Q: How can a small protein grip a surface where prolines, alanines and aromatic rings lie among charged and polar side chains? That is the problem at this site on phosphinothricin N-acetyltransferase from Bacillota.

The target is: MEFRLAKKSDAKRLLEIYKPYVEKTAITFEYEVPTIAEFEKRIEKIGSRYPYIVAIENDKIIGYAYAGAYRERAAYDWVVELSIYLDENERQHGAGSALYQKLLTALSALNYQRAYACITYPNPASVAFHKKFGFEQIGLFPKAGYKFEQWYGIVWLERSLQTTDKVSEIKLLTDLSENELEKILAN

The starting minibinder, of 89 residues, is: GLLSSAEFNAAFNAAYRAFYFAAQQGDEELYDERLDALVKLFKDNGYTAEDKGDYVEFSDYLDGDPDDPWRFKVRLYRNGSIDVEVEEQ

Here is the predicted structure of the unmutated complex.
Amino acid sequence: MEFRLAKKSDAKRLLEIYKPYVEKTAITFEYEVPTIAEFEKRIEKIGSRYPYIVAIENDKIIGYAYAGAYRERAAYDWVVELSIYLDENERQHGAGSALYQKLLTALSALNYQRAYACITYPNPASVAFHKKFGFEQIGLFPKAGYKFEQWYGIVWLERSLQTTDKVSEIKLLTDLSENELEKILAN
Amino acid sequence: GLLSSAEFNAAFNAAYRAFYFAAQQGDEELYDERLDALVKLFKDNGYTAEDKGDYVEFSDYLDGDPDDPWRFKVRLYRNGSIDVEVEEQ
Repeated sequence: MEFRLAKKSDAKRLLEIYKPYVEKTAITFEYEVPTIAEFEKRIEKIGSRYPYIVAIENDKIIGYAYAGAYRERAAYDWVVELSIYLDENERQHGAGSALYQKLLTALSALNYQRAYACITYPNPASVAFHKKFGFEQIGLFPKAGYKFEQWYGIVWLERSLQTTDKVSEIKLLTDLSENELEKILAN
Repeated sequence: GLLSSAEFNAAFNAAYRAFYFAAQQGDEELYDERLDALVKLFKDNGYTAEDKGDYVEFSDYLDGDPDDPWRFKVRLYRNGSIDVEVEEQ
């Protein structure tokens, strides 16, 4: 199993992974599957600033994880929101855990302070997965999104990415040396 | 294994909503029927299930990987609430 940063050319394959979650579930509150061109723009925008990592098995992407801005105002800059999607048709031992371990390590190295996960309620598997990575539930919004003619809640989970509350200047993804990045993705 | 497939997530959501409704109604027969359906869904997807009296506990390896030392437990209480725990073996 191999890991690398996402490329714009991955958009079609990432959409194949994402599509069933959009069409069949409220795991994402999107109503319609984005176009390839729209998803390329998301990969480029997010990936220019944040780690956006793909997992590859047998020359095929089988999952991806990324961080994004929690909110736009400058006071939020040290806080990220995480997302992960796995190919539902691939039996993947440890792919999700490996993606998140690498993502969290990279975010800590970039001086981010806190990570949030926003999980549609109920989703006990996703909650358990995040708790394994040190997240704790900090809130439940009982009616947050409307899809499939019904209301869904969300739970917010959170963890620290640092051992102290003293902030350092956020590094650009390009400020990581190639050796640092290779070490994070190889492990 | 892990409850990550879109098809399984959708089936779980529907079965849980039906169970939650039954748990609020006080109809013992409906409750048992909806609990049995939810238990069957979990077992068909590789979970073990254990009745603990006040709740049913479903467990499996995290990420569906038996070499991962982590297991998770989903506790479904009689009142319809869910508690989620993880433990390292």

A: It has to cover the greasy patches while leaving polar groups a partner or access to water. The structures are computed, and each edit's effect is inferred from how a prediction rates the interface, so nothing here is measured. Each round is compared with the reference, the best design so far, and every edit is to the binder.

Q: Would the variant with A6E and V86S be predicted to bind more weakly than the starting design, or more strongly?

A: Far more weakly, most likely. Ala6, in the binder's first helix, rests against the target's Pro20, Tyr21 and Lys24, while Val86, in its last strand, meets the target's Ala128 and Lys131. The variant has no reliable pose. Both edits make a nonpolar contact point polar, but their effects can't be separated here.

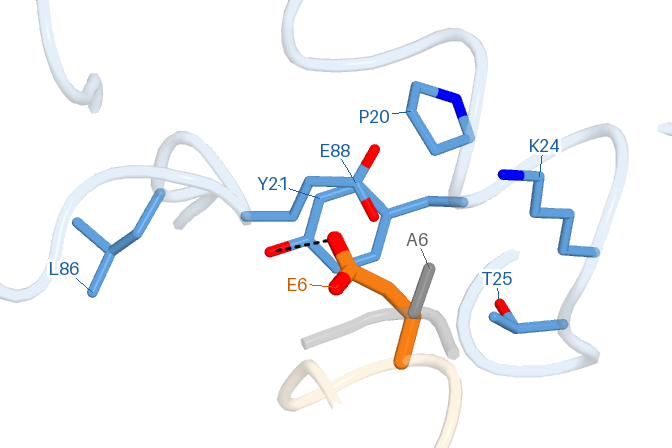
A6E near target Pro20, Tyr21 and Glu88, with the old side chain gray, the new one orange and target residues blue. Throughout, dashed lines are the polar contacts of just the one model drawn; some don't hold up in repeat predictions, and the text doesn't count them.

Q: What happens to predicted affinity when L3V is introduced?

A: It holds steady. Leu3, in the binder's opening loop, touches the target's Ala125, whereas valine lies against the target's Leu86 and Phe129. One nonpolar contact seems as good as another, and the reference stays.

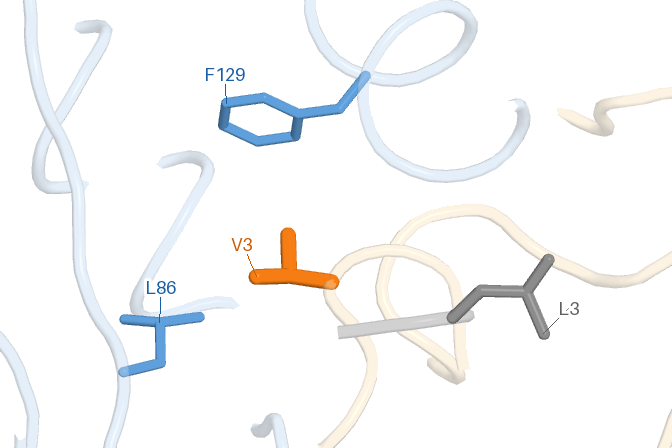
L3V near target Leu86 and Phe129, with the old binder laid onto the new pose.

Q: Is it true that N13F with D60N would leave modelled binding unaffected?

A: No, it would rise, and this becomes the reference. Asn13, in the first helix, only grazes the target, while phenylalanine settles against the target's Pro122 and Tyr152, surfaces well suited to a ring. Strand position 60 has no lasting contact either way. Binder Ser4 and Ser5 also gain hydrogen bonds to target Glu88 as Ala6 loses one. The ring is a plausible cause, though it isn't tested alone.

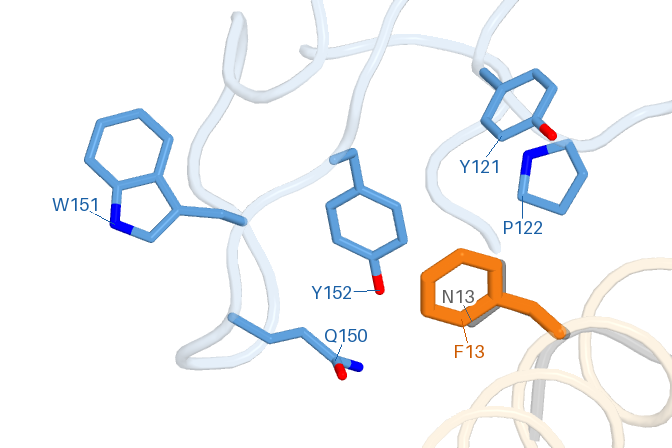
N13F beside target Pro122, Gln150 and Tyr152.

Q: Do R17K and D68I make this a weaker binder in the predictions?

A: Yes, a weaker one. Lysine keeps helical Arg17's hydrogen bond to the target's Gln150 but no longer packs against it. In a binder loop, isoleucine gives up Asp68's salt bridge to the target's Lys132. Either loss could matter.

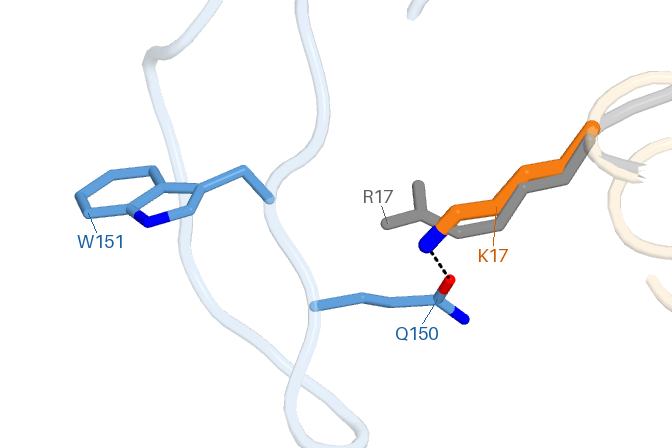
R17K beside target Gln150 and Trp151.

Q: Would the N9D and L62I variant be expected to bind more weakly than the reference, or more strongly?

A: Much more strongly, most likely, and both edits are kept. In the first helix, Asp9 retains asparagine's contact with the target's Ile27 and drops the one with Thr25. In the loop, Ile62 adds the target's Phe129 to leucine's partners, Ala128 and Lys132. Its branching may fit that helix face better, but such modest changes don't fully explain the gain or show which edit supplies it.

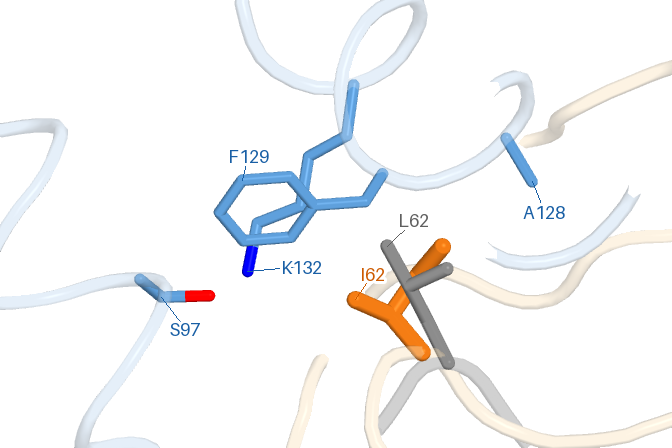
L62I among target Ala128, Phe129 and Lys132.

Q: What happens to computed affinity when A6E is introduced alone?

A: It falls sharply. Ala6 sits against the target's Pro20, Tyr21 and Glu88. Glutamate trades Tyr21 for Thr25 and brings its negative charge close to Glu88, while binder Ser4 and Ser5 lose their hydrogen bonds to that residue. Repulsion and extra bulk probably both disturb this corner.

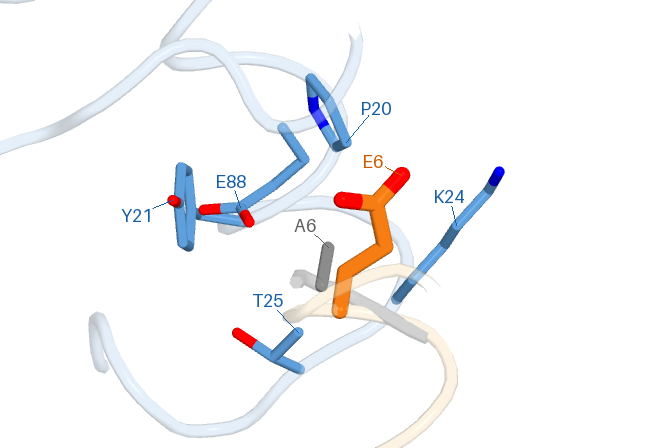
A6E among target Pro20, Tyr21, Thr25 and Glu88.

Q: Is it true that F42M would leave predicted binding unaffected?

A: No, it would rise, so Met42 joins the reference. Neither side chain at this position in the binder's second helix makes steady contact with the target. The contacts offer no explanation, though an effect on the binder's own packing is possible.

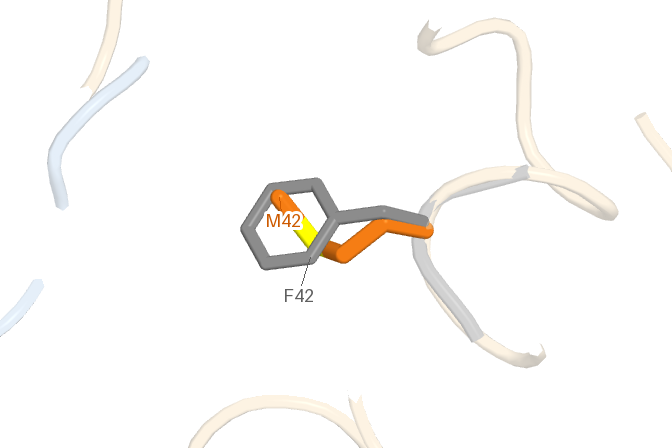
F42M, with no target residue close enough to be drawn.

Q: Does S5N weaken the modelled binding?

A: Not weaker, just equivalent. At the start of the first helix, asparagine keeps serine's packing and backbone hydrogen bond with the target's Glu88, and adds bonds to the target backbone at Asp87 and Glu90. These may only replace bonds to water. The reference keeps serine.

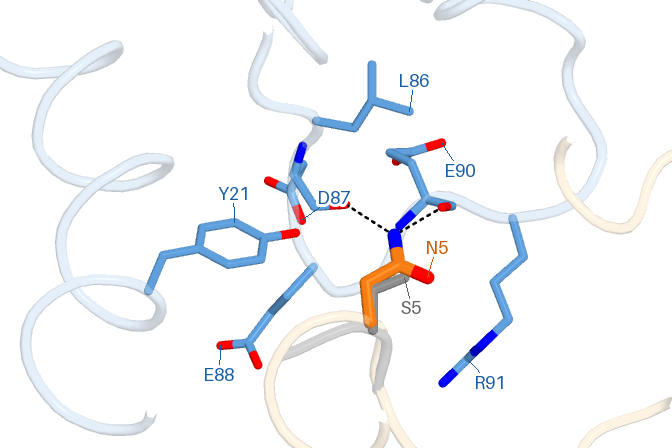
S5N beside target Asp87, Glu88 and Glu90.

Q: Would S5N together with D68R be predicted to bind more weakly, or more strongly?

A: More weakly, most likely. Asn5 makes the same contacts as before. Arg68 loses aspartate's salt bridge to the target's Lys132 and merely brushes the target's Gly94. Since S5N alone is neutral, the charge reversal is the likely cause, which also fits the drop in the round containing D68I.

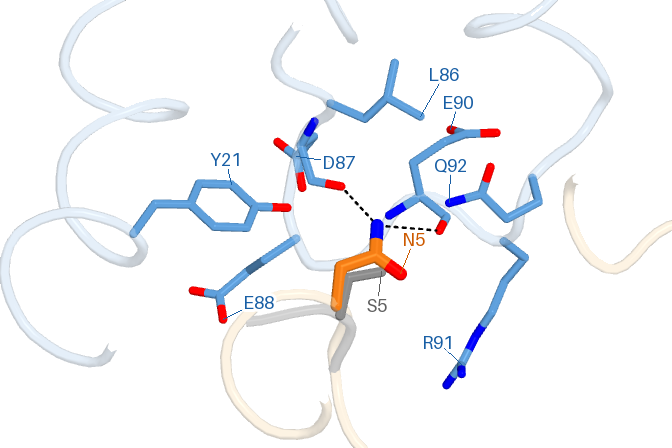
S5N near target Asp87, Glu88 and Glu90.

Q: What does Y16F do to predicted affinity?

A: Affinity holds steady, and the reference is unchanged. From the first helix, both rings lie against the target's Pro122, so the hydroxyl appears dispensable.

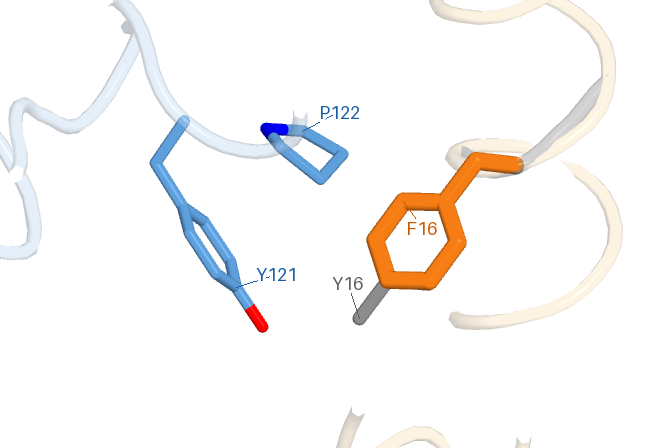
Y16F beside target Tyr121 and Pro122.

Q: Is it true that I82W would leave computed binding unaffected?

A: Yes, essentially. Ile82, in the last strand, touches the target's Pro122. Tryptophan also reaches the target's Pro124 and Tyr121, hydrogen bonding to the latter. There seems to be room for a large ring but no reward for it, and isoleucine stays.

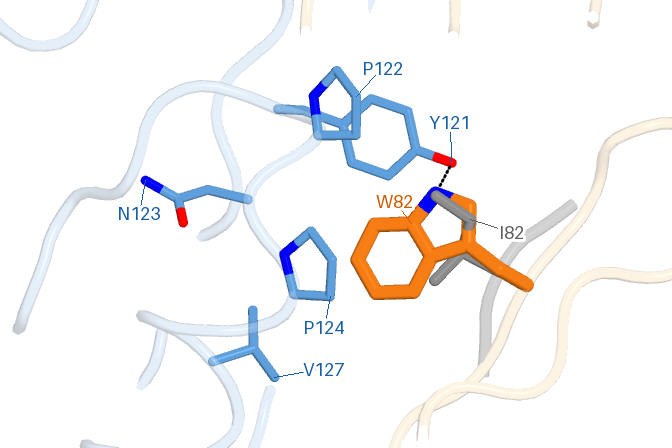
I82W beside target Tyr121, Pro122 and Pro124.

Q: Are A6H and F72L expected to make a weaker binder?

A: Yes, a far weaker one. In the third strand, Leu72 keeps phenylalanine's contacts with the target's Ala125 and Ala128. His6 hydrogen bonds to the target's Glu88 but leaves Pro20 and Tyr21 for Lys24 and Thr25. The binder's first two residues find new contacts, while Ser4 and Ser5 lose their bonds to Glu88. The resemblance to A6E suggests crowding at position 6, although F72L may contribute.

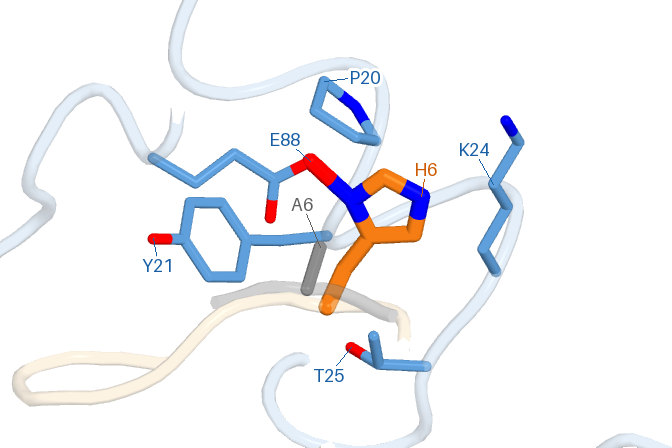
A6H among target Pro20, Tyr21, Lys24, Thr25 and Glu88.

Q: Would the A10G and D65A variant bind more weakly in the predictions, or more strongly?

A: More weakly, most likely. Binder position 10 only skims the target's Lys24 and Thr25 with either residue, but glycine tends to loosen a helix. In the loop, alanine gives up most of Asp65's contact with the target's Gln92. Either could account for the drop.

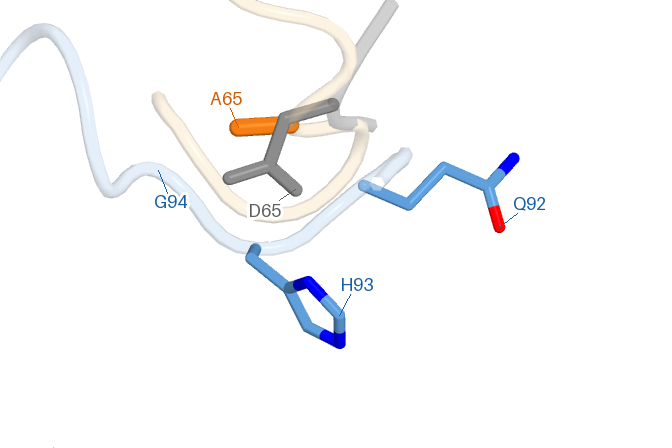
D65A near target Gln92, His93 and Gly94.

Q: What happens to modelled affinity with G64A and I82K?

A: It falls. Loop residue 64 loses its faint contact with the target's Gln92. Lys82 lies against the target's Tyr121 and Pro122, and binder Phe13 also reaches Tyr121. A charge may suit that patch less than isoleucine or tryptophan does, or the loop may need glycine's flexibility.

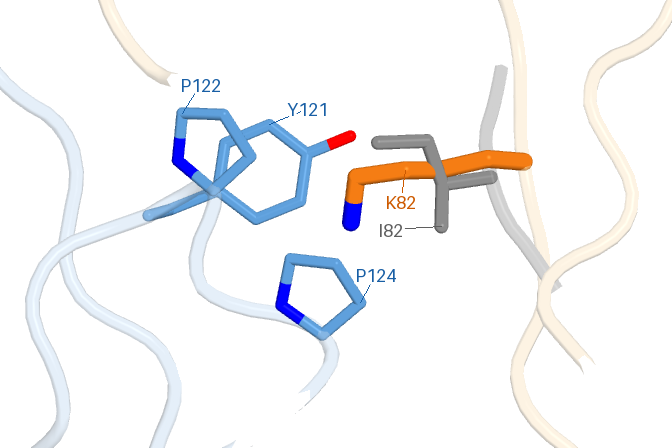
I82K beside target Tyr121, Pro122 and Pro124.

Q: Is it true that W70Y with V84L would leave predicted binding unaffected?

A: Yes, essentially, so the reference stands. Both positions are in binder strands. Tyr70 rests on the target's Lys132 as tryptophan does. Leu84 keeps the target's Val127 and Ala128 but loses Pro124 and a backbone hydrogen bond to Lys131. Together, these similar side chains seem tolerated.

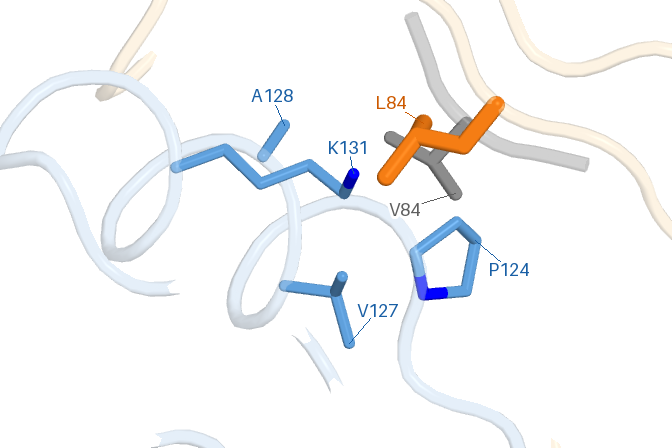
V84L among target Pro124, Val127, Ala128 and Lys131.

Q: Do S5E and Y16L weaken the expected binding?

A: Yes, they do. Glu5 keeps the backbone bond to the target's Glu88 and adds contact with the target's Arg91. Leu16 still touches the target's Pro122, and binder Ile82 gains the target's Pro124. The contacts don't explain the decline, though another acid near Glu88 or a missing ring against proline could.

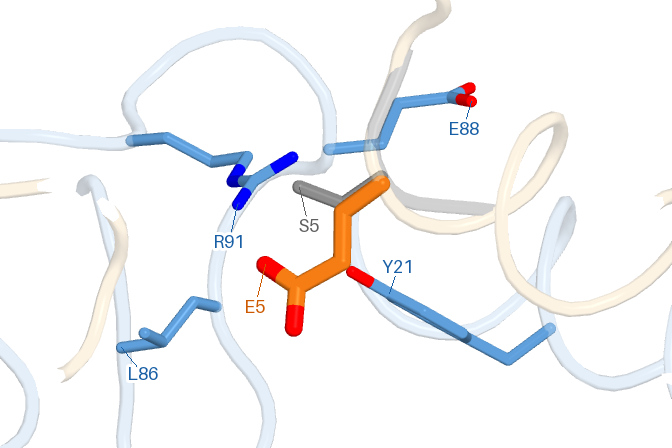
S5E beside target Glu88 and Arg91.

Q: Which design comes out best?

A: The one carrying N9D, N13F, F42M, D60N and L62I. It has a confidently modelled interface and is predicted to bind far better than the starting design.

Its sequence is: GLLSSAEFDAAFFAAYRAFYFAAQQGDEELYDERLDALVKLMKDNGYTAEDKGDYVEFSNYIDGDPDDPWRFKVRLYRNGSIDVEVEEQ

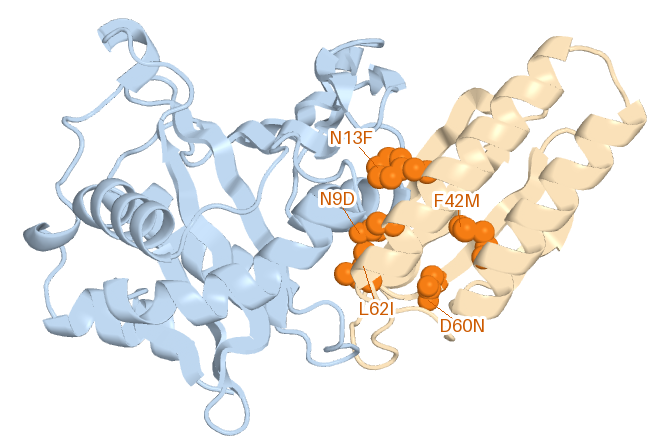
The final complex, with the target pale blue, the binder pale orange and side chains that differ from the start as orange spheres.

Q: What does this target want from a binder?

A: The predictions favor nonpolar cover over two neighboring patches. Binder Phe12, Phe13, Tyr16, Val74 and Ile82 surround the target's Pro122 and Pro124, with phenylalanine also serving at 16 and tryptophan at 82. Binder Ile62, Phe72, Val84 and Val86 cover the helix around the target's Ala128, and a ring at binder position 70 lies along the target's Lys132.

They also favor a small alanine at binder position 6, which leaves Ser4 and Ser5 bonded to the target's Glu88, and an aspartate at 68 to pair with the target's Lys132. Binder Arg17 bonds to the target's Gln150 and the backbone of Trp151, though its value is never isolated.

The clearest things to avoid are an acidic or bulky residue at binder position 6 and a positive charge at 68. Extra hydrogen bonds alone, as at positions 5 and 82, bring no predicted gain.